The target is dihydrofolate reductase from Gammaproteobacteria.

Target sequence: MEITLIAALNNAYTIGINQSLPWHLPKDLKFFMDTTKHHTIIMGRKTFESIGKPLPHRRNIVITSQKLTVDGIELYSSLTDALNACKDDKEVFITGGSRIYQEALPIATKMYLTFVNSWDEGDTYFPYFNPHHWTRANIQYIEKDDKHAFDFSFQTFIKKKAC

Starting minibinder sequence: MTEKEKKEKLEKKIEELKKRAMKELDGITEEEIASLSPIGHYFHALYHPGDLWSEEKIEENFKEFVKFAKKILKKRK

The predicted pose of the binder on its target:
Amino acid sequence: MEITLIAALNNAYTIGINQSLPWHLPKDLKFFMDTTKHHTIIMGRKTFESIGKPLPHRRNIVITSQKLTVDGIELYSSLTDALNACKDDKEVFITGGSRIYQEALPIATKMYLTFVNSWDEGDTYFPYFNPHHWTRANIQYIEKDDKHAFDFSFQTFIKKKAC
Amino acid sequence: MTEKEKKEKLEKKIEELKKRAMKELDGITEEEIASLSPIGHYFHALYHPGDLWSEEKIEENFKEFVKFAKKILKKRK
């Protein structure tokens, strides 16, 4: 099973502020939606509350110890339990927040990272990852325009094979 | 240039930038640089995506970082 982190982060590794993204990048949203469509997404409670409702056309899993009465989501108390529920999946996406990224990083096999050229301040951050353990497999640069205030790039990282 | 030589050159540049940050920013220590703060996280960005940058872009980005870091430090007082 491929365990894939998907995130957007800026020059200070900020991923959010006050349960929201500090930027508006429609092409990044489209990339996220297209990439995760028909797959399982796994997120923390605060990330789900930020979205407000389950995303259509994919399996929505929320990690929390609280009971939530929301149609269209599955609840698990831990990342381990969530992943056990995905045994038949070929690929699952870890969609945040900071704590869930941190927990998943040691077992992740792929990352889709959007690097945003911004200095927006935040209160949540993408975790450190060892650059020697990951290979950049792809990069696509996107220039700012009338709908995108910042330059950004889509980068794909693959976990190096242990020897 | 080999991948090993590129990595060694980048690592040396990152250490140089850490020393410059401590000189240019009052109250910044090696502990702050290593922390999970906004200031510390910048030094991880120098590995990715900073590994793709020219020396000119690294210098420009570092100047922007210093401005950003000064704003953060001012708010702590």

The structures and binding effects described here come from computer prediction, so they are informed estimates that no experiment has measured.

The first candidate, F65→R + K75→V, underperforms the starting design in silico. Both swaps lie in the binder's helix 4, where F65 rests against the target's W119 and K75 forms a salt bridge with the target's E121. The candidate has no reliably modelled binding mode, so its new contacts are unknown. Arginine puts a charge where an aromatic ring was, and valine cannot form a salt bridge, but their effects cannot be separated. The starting design remains the template, the best design so far, on which each new candidate is built.

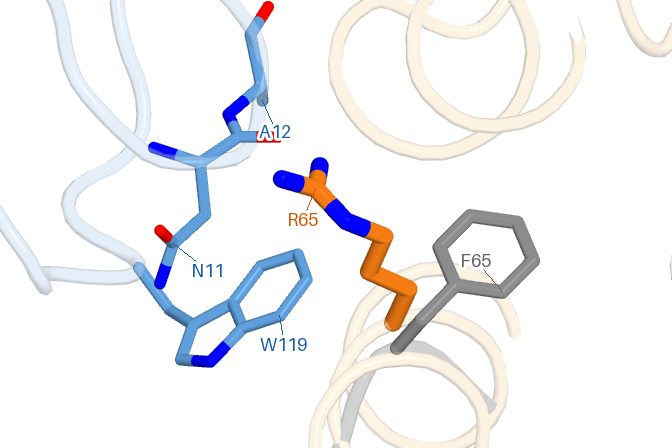
F65→R laid onto the earlier design's pose near the target's N11, A12 and W119, with the old side chain in gray, the new one in orange and target residues in blue. These views use one predicted model apiece and draw its polar contacts as dashes; the text follows the consensus of the predictions, so the two can differ.

D51→Y + F68→M is predicted to bind more weakly than the template. D51, in the binder's helix 3, pairs with the target's R136, while F68, in helix 4, lies against the target's A12, W119 and E121. Tyrosine removes the negative charge, and methionine replaces a flat ring with a flexible chain. Either could matter, but the candidate cannot be placed on the target with confidence, and both swaps are dropped.

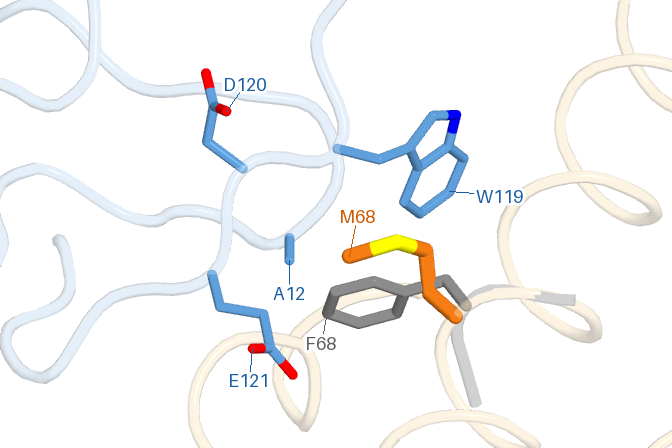
F68→M laid onto the earlier design's pose, with the target's A12, W119, D120 and E121.

With H41→I + H48→R, the prediction is strongly damaging. Both histidines belong to the binder's helix 3. H41 touches the target's Y13 and Y125. H48 sits against the target's F129, P131 and F157, hydrogen bonds to R136, and uses its backbone to bond to Y13. No trustworthy complex emerges for the candidate. An arginine at 48 would bring positive charge into a largely nonpolar patch beside the target's own R136, which looks unfavorable, although the isoleucine may contribute as well.

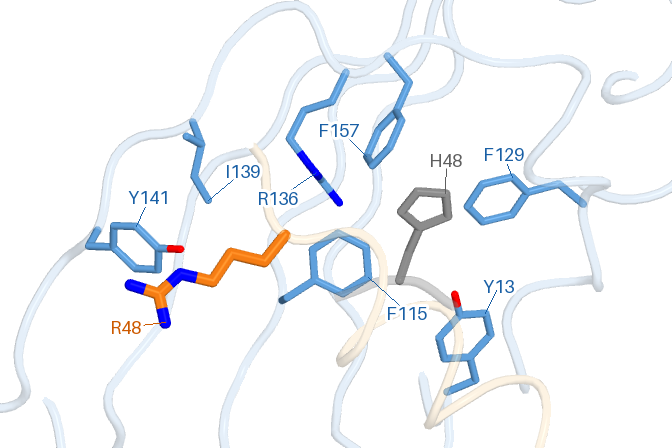
H48→R laid onto the earlier design's pose, among target residues including Y13, F129, R136 and F157.

F65→H, made alone, underperforms in silico. Histidine keeps a ring at the position facing the target's W119, but a smaller and more polar one, and the binding mode becomes uncertain. A reasonable inference is that a tryptophan is better covered by a broad, nonpolar face.

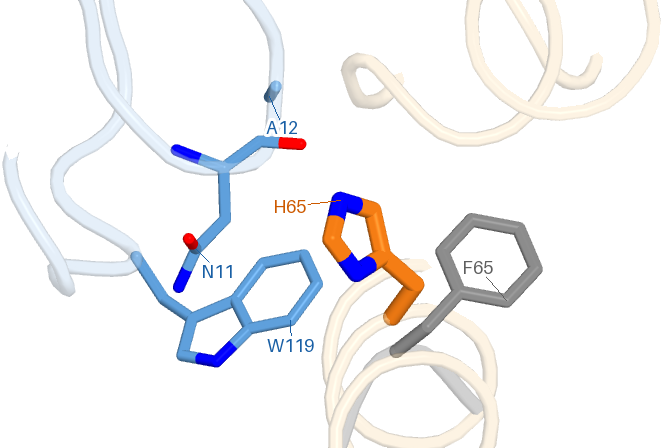
F65→H laid onto the earlier design's pose, beside the target's N11, A12 and W119.

F65→V is predicted to weaken binding. The valine still touches the target's W119, but contacts shift elsewhere. The binder's H41 gains hydrogen bonds to the target's Y128 and A12 backbone while leaving Y13, and the binder's P38 loses the target's Y125. Valine offers much less surface than phenylalanine and is less suited to a helix, so nonpolar character alone seems insufficient here.

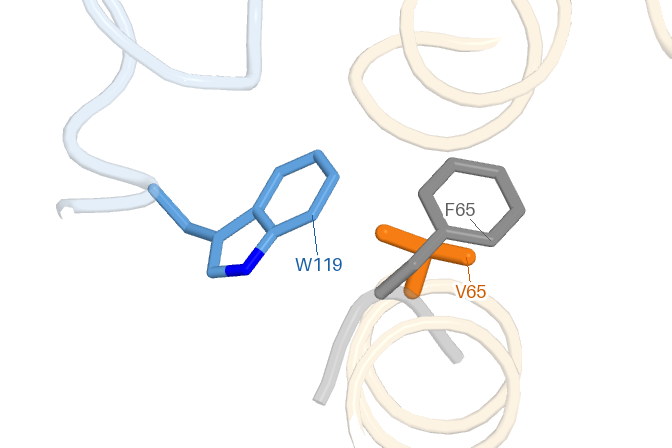
F65→V next to the target's W119.

Taken by itself, F68→M is predicted to be damaging. Phenylalanine reaches the target's A12, W119 and E121, whereas methionine keeps only W119. The binder's H48 also loses its hydrogen bonds to the target's Y13 and R136, though a backbone bond to R136 appears, as does a bond from the binder's N61 to the target's W119. The ring probably spans these target loops in a way that a slender chain cannot.

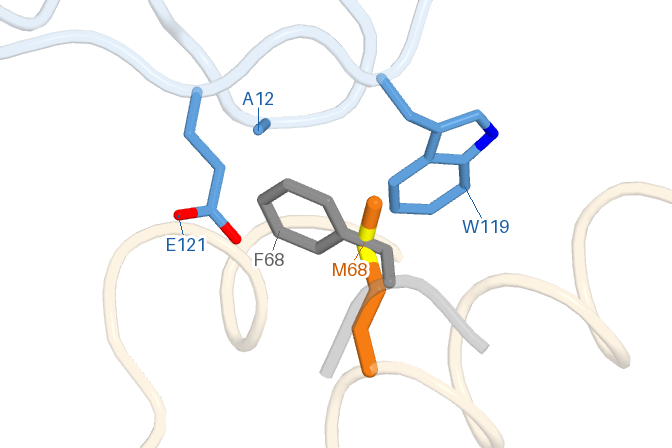
F68→M with the target's A12, W119 and E121.

The candidate carrying F65→L underperforms in silico. Leucine is nonpolar and comfortable in a helix, yet it only grazes the target's W119. The binder's E64 loses its hydrogen bond to that tryptophan, and the binder's I72 loses contact with the target's E121. Together, the swaps at 65 suggest that this position needs size, flatness and nonpolar character at once. The template keeps F65.

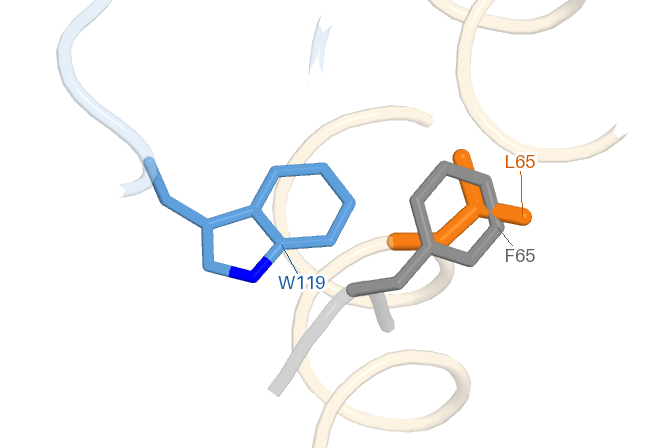
F65→L facing the target's W119.

H48→F outperforms the template in silico. In helix 3, the phenylalanine keeps the histidine's contacts with the target's F129, P131 and F157, along with the backbone hydrogen bond to Y13. It lies against the target's R136 instead of hydrogen bonding to it, and elsewhere the bond between the binder's E64 and the target's W119 is lost. A patch lined with phenylalanines and a proline apparently gains more from a nonpolar ring than from a polar bond, which also fits the poor showing of the candidate with arginine here. F48 joins the template.

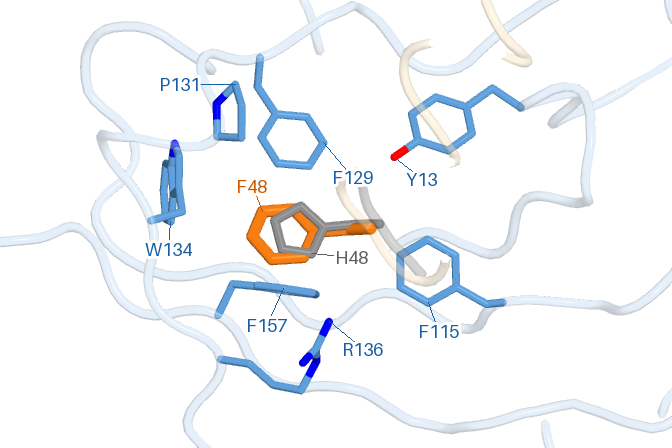
H48→F surrounded by target residues including Y13, F115, F129, P131, R136 and F157.

F68→N is predicted to bind far more weakly. The template's ring covers the target's A12, W119 and E121, and with asparagine no dependable binding mode is found. A short, polar amide is a poor substitute for that surface. As with methionine, the likely problem is lost packing across the target's loops.

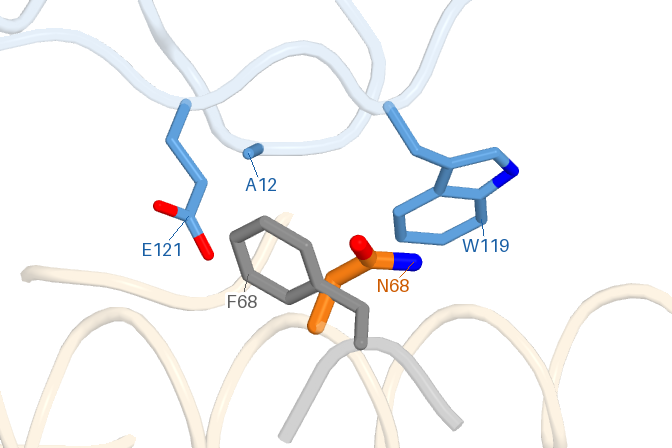
F68→N near the target's A12, W119 and E121.

Y47→F proves severely damaging in the prediction. Y47, in the binder's helix 3, leans on the target's P131, and the swap removes only its hydroxyl group, yet the complex can no longer be modelled with confidence. The template shows no hydrogen bond from that hydroxyl to the target, so the contacts do not explain the result. Even a conservative swap needs checking, and Y47 stays.

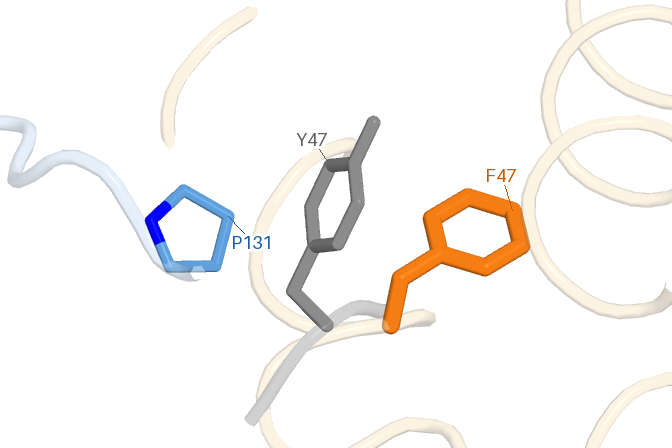
Y47→F laid onto the earlier design's pose, beside the target's P131.

H41→N is predicted to be advantageous. The histidine in helix 3 simply rests on the target's Y13 and Y125. Asparagine keeps Y13, gives up Y125, touches A12, and hydrogen bonds to the target's A12 backbone and to Y128. Elsewhere, the binder's E64 regains its bond to the target's W119, while F68 loses contact with the target's E121. A compact amide can both donate and accept hydrogen bonds, which probably suits the polar groups on these loops. N41 is carried forward alongside F48.

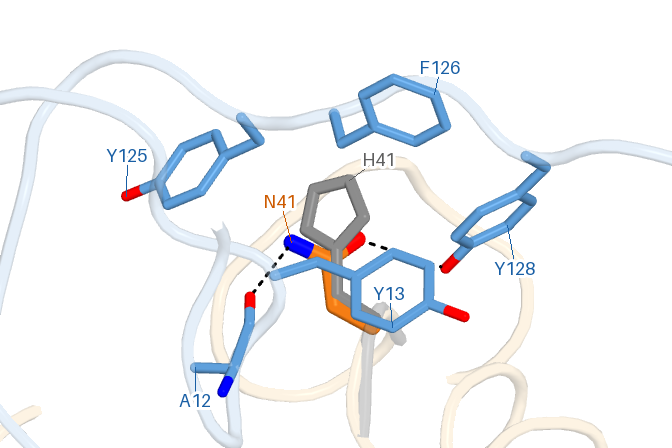
H41→N with the target's A12, Y13, Y125, F126 and Y128.

P49→V + K71→R is predicted to bind more tightly than the template. In helix 3, valine sits on the target's F115 just as proline did. In helix 4, K71 had no lasting contact with the target, whereas arginine forms a salt bridge with the target's E121. The neighbors adjust too: the binder's A45 reaches the target's N11, and F48 gains the target's F115 and moves its backbone bond from Y13 to R136. F48 and the binder's L52 both stop packing against R136.

Removing proline restores a backbone NH and may relax the helix, while arginine's long reach and broad charged group suit a glutamate. Neither swap is tested alone, so the gain belongs to the pair, and both enter the template.

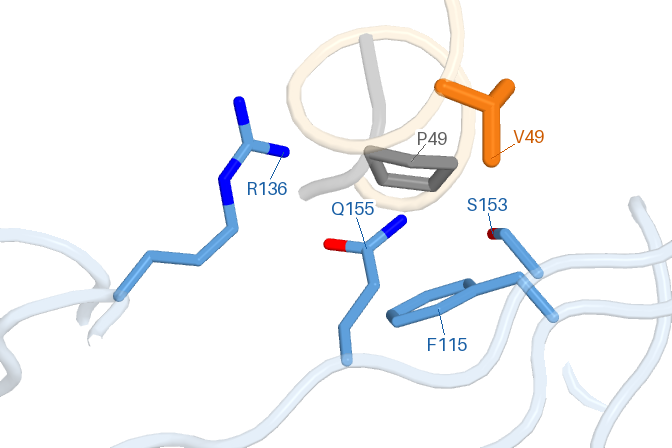
P49→V with the target's F115, R136, S153 and Q155.

T29→S is predicted to be tolerated, with essentially no change. The position lies in a binder loop, and neither side chain makes a persistent contact with the target. Losing a methyl group away from the interface would be expected to matter little. The template retains T29.

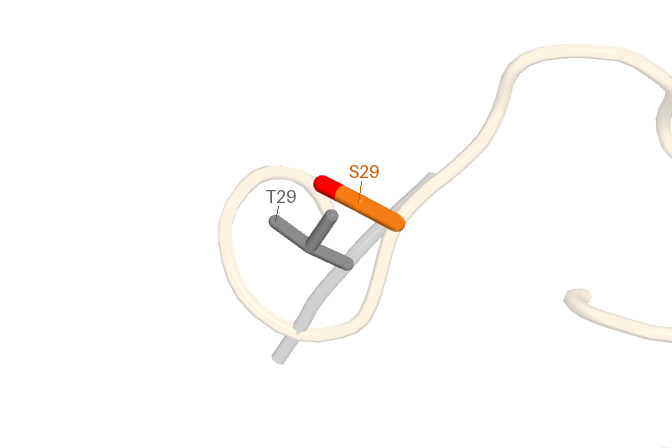
T29→S, with no target residue close enough to be drawn.

V49→F underperforms in silico. Valine touches only the target's F115, while phenylalanine extends to V116 and N117 too, and a hydrogen bond appears between the binder's E64 and the target's W119. These added contacts do not account for the decline. One possibility is that a site which accepts proline and valine holds a large ring only with some strain. V49 is kept.

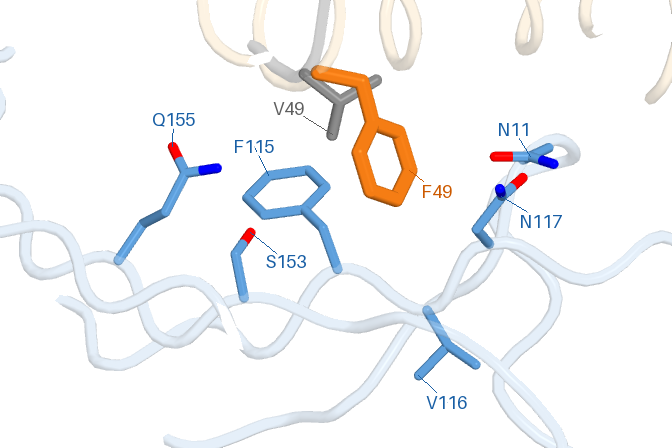
V49→F among target residues including F115, V116 and N117.

S37→N + K63→E performs about the same as the template in silico. Position 37 is in a binder loop and 63 is in helix 4, and neither holds a steady contact with the target before or after. The binder's Y42 and N61 pick up contacts with the target's N11, and N61 also bonds to the target's W119, while the binder's W53 loses its hydrogen bond to the target's Y141. These shifts bring no net benefit, and neither swap is adopted.

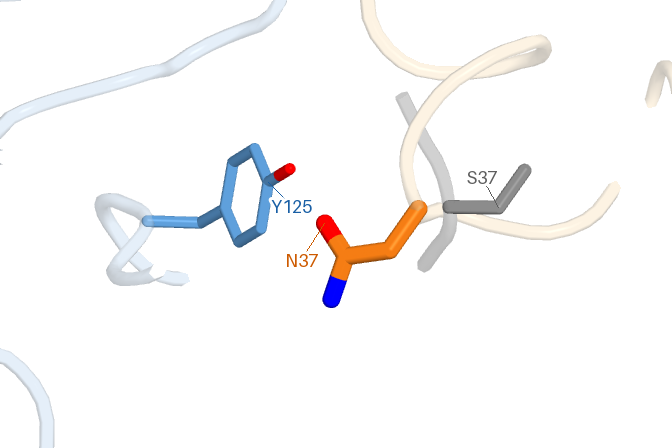
S37→N near the target's Y125.

For H44→V, binding is predicted to be weaker. Both side chains in helix 3 lie against the target's Y13 and Y128, so the contact partners alone offer no explanation. Histidine's flat ring may fit the tyrosines more closely, and the branched valine may be less favorable for the helix. H44 remains.

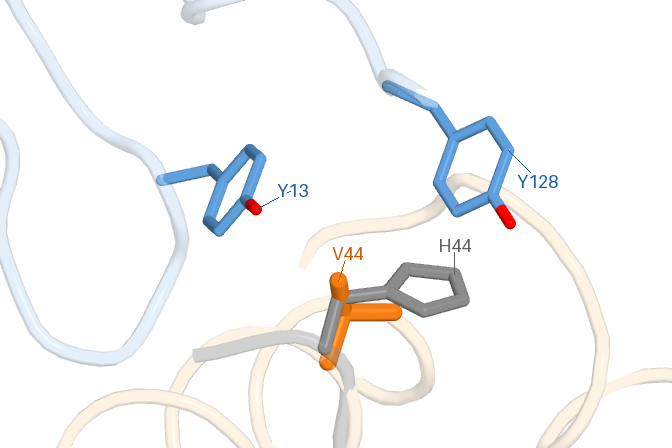
H44→V against the target's Y13 and Y128.

The best design overall carries H41→N + H48→F + P49→V + K71→R. It outperforms the starting design in silico by a wide margin, and its interface is predicted with confidence.

Best design sequence: MTEKEKKEKLEKKIEELKKRAMKELDGITEEEIASLSPIGNYFHALYFVGDLWSEEKIEENFKEFVKFAKRILKKRK

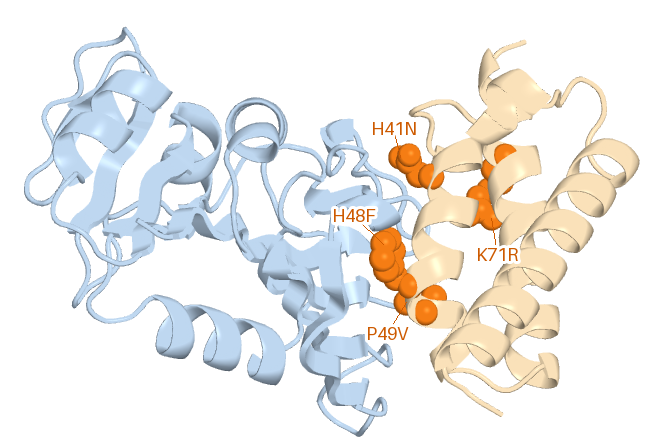
The whole final complex, with the target in pale blue, the binder in pale orange and the side chains that differ from the start as orange spheres.

On helix 3 of the binder, the predictions favor a nonpolar ring at 48, set against the target's F115, F129, P131 and F157, and a small hydrogen-bonding amide at 41, directed toward the target's A12 backbone. They favor a compact side chain at 49 over phenylalanine, histidine over valine at 44, and tyrosine at 47, though the reason for that last preference is unclear. On helix 4, they favor phenylalanine at both 65 and 68 to cover the target's W119.

Complementary charges complete the modelled interface, with the binder's D51 meeting the target's R136, K57 meeting the target's D151, and R71 and K75 meeting the target's E121. None of these salt bridges is tested in isolation, so their individual worth is less certain. Binder positions 29, 37 and 63 appear tolerant of the swaps tried. The predictions argue against smaller or polar side chains facing the target's W119, against removing the hydroxyl at 47 or adding bulk at 49, and, more tentatively, against a positive charge at 48.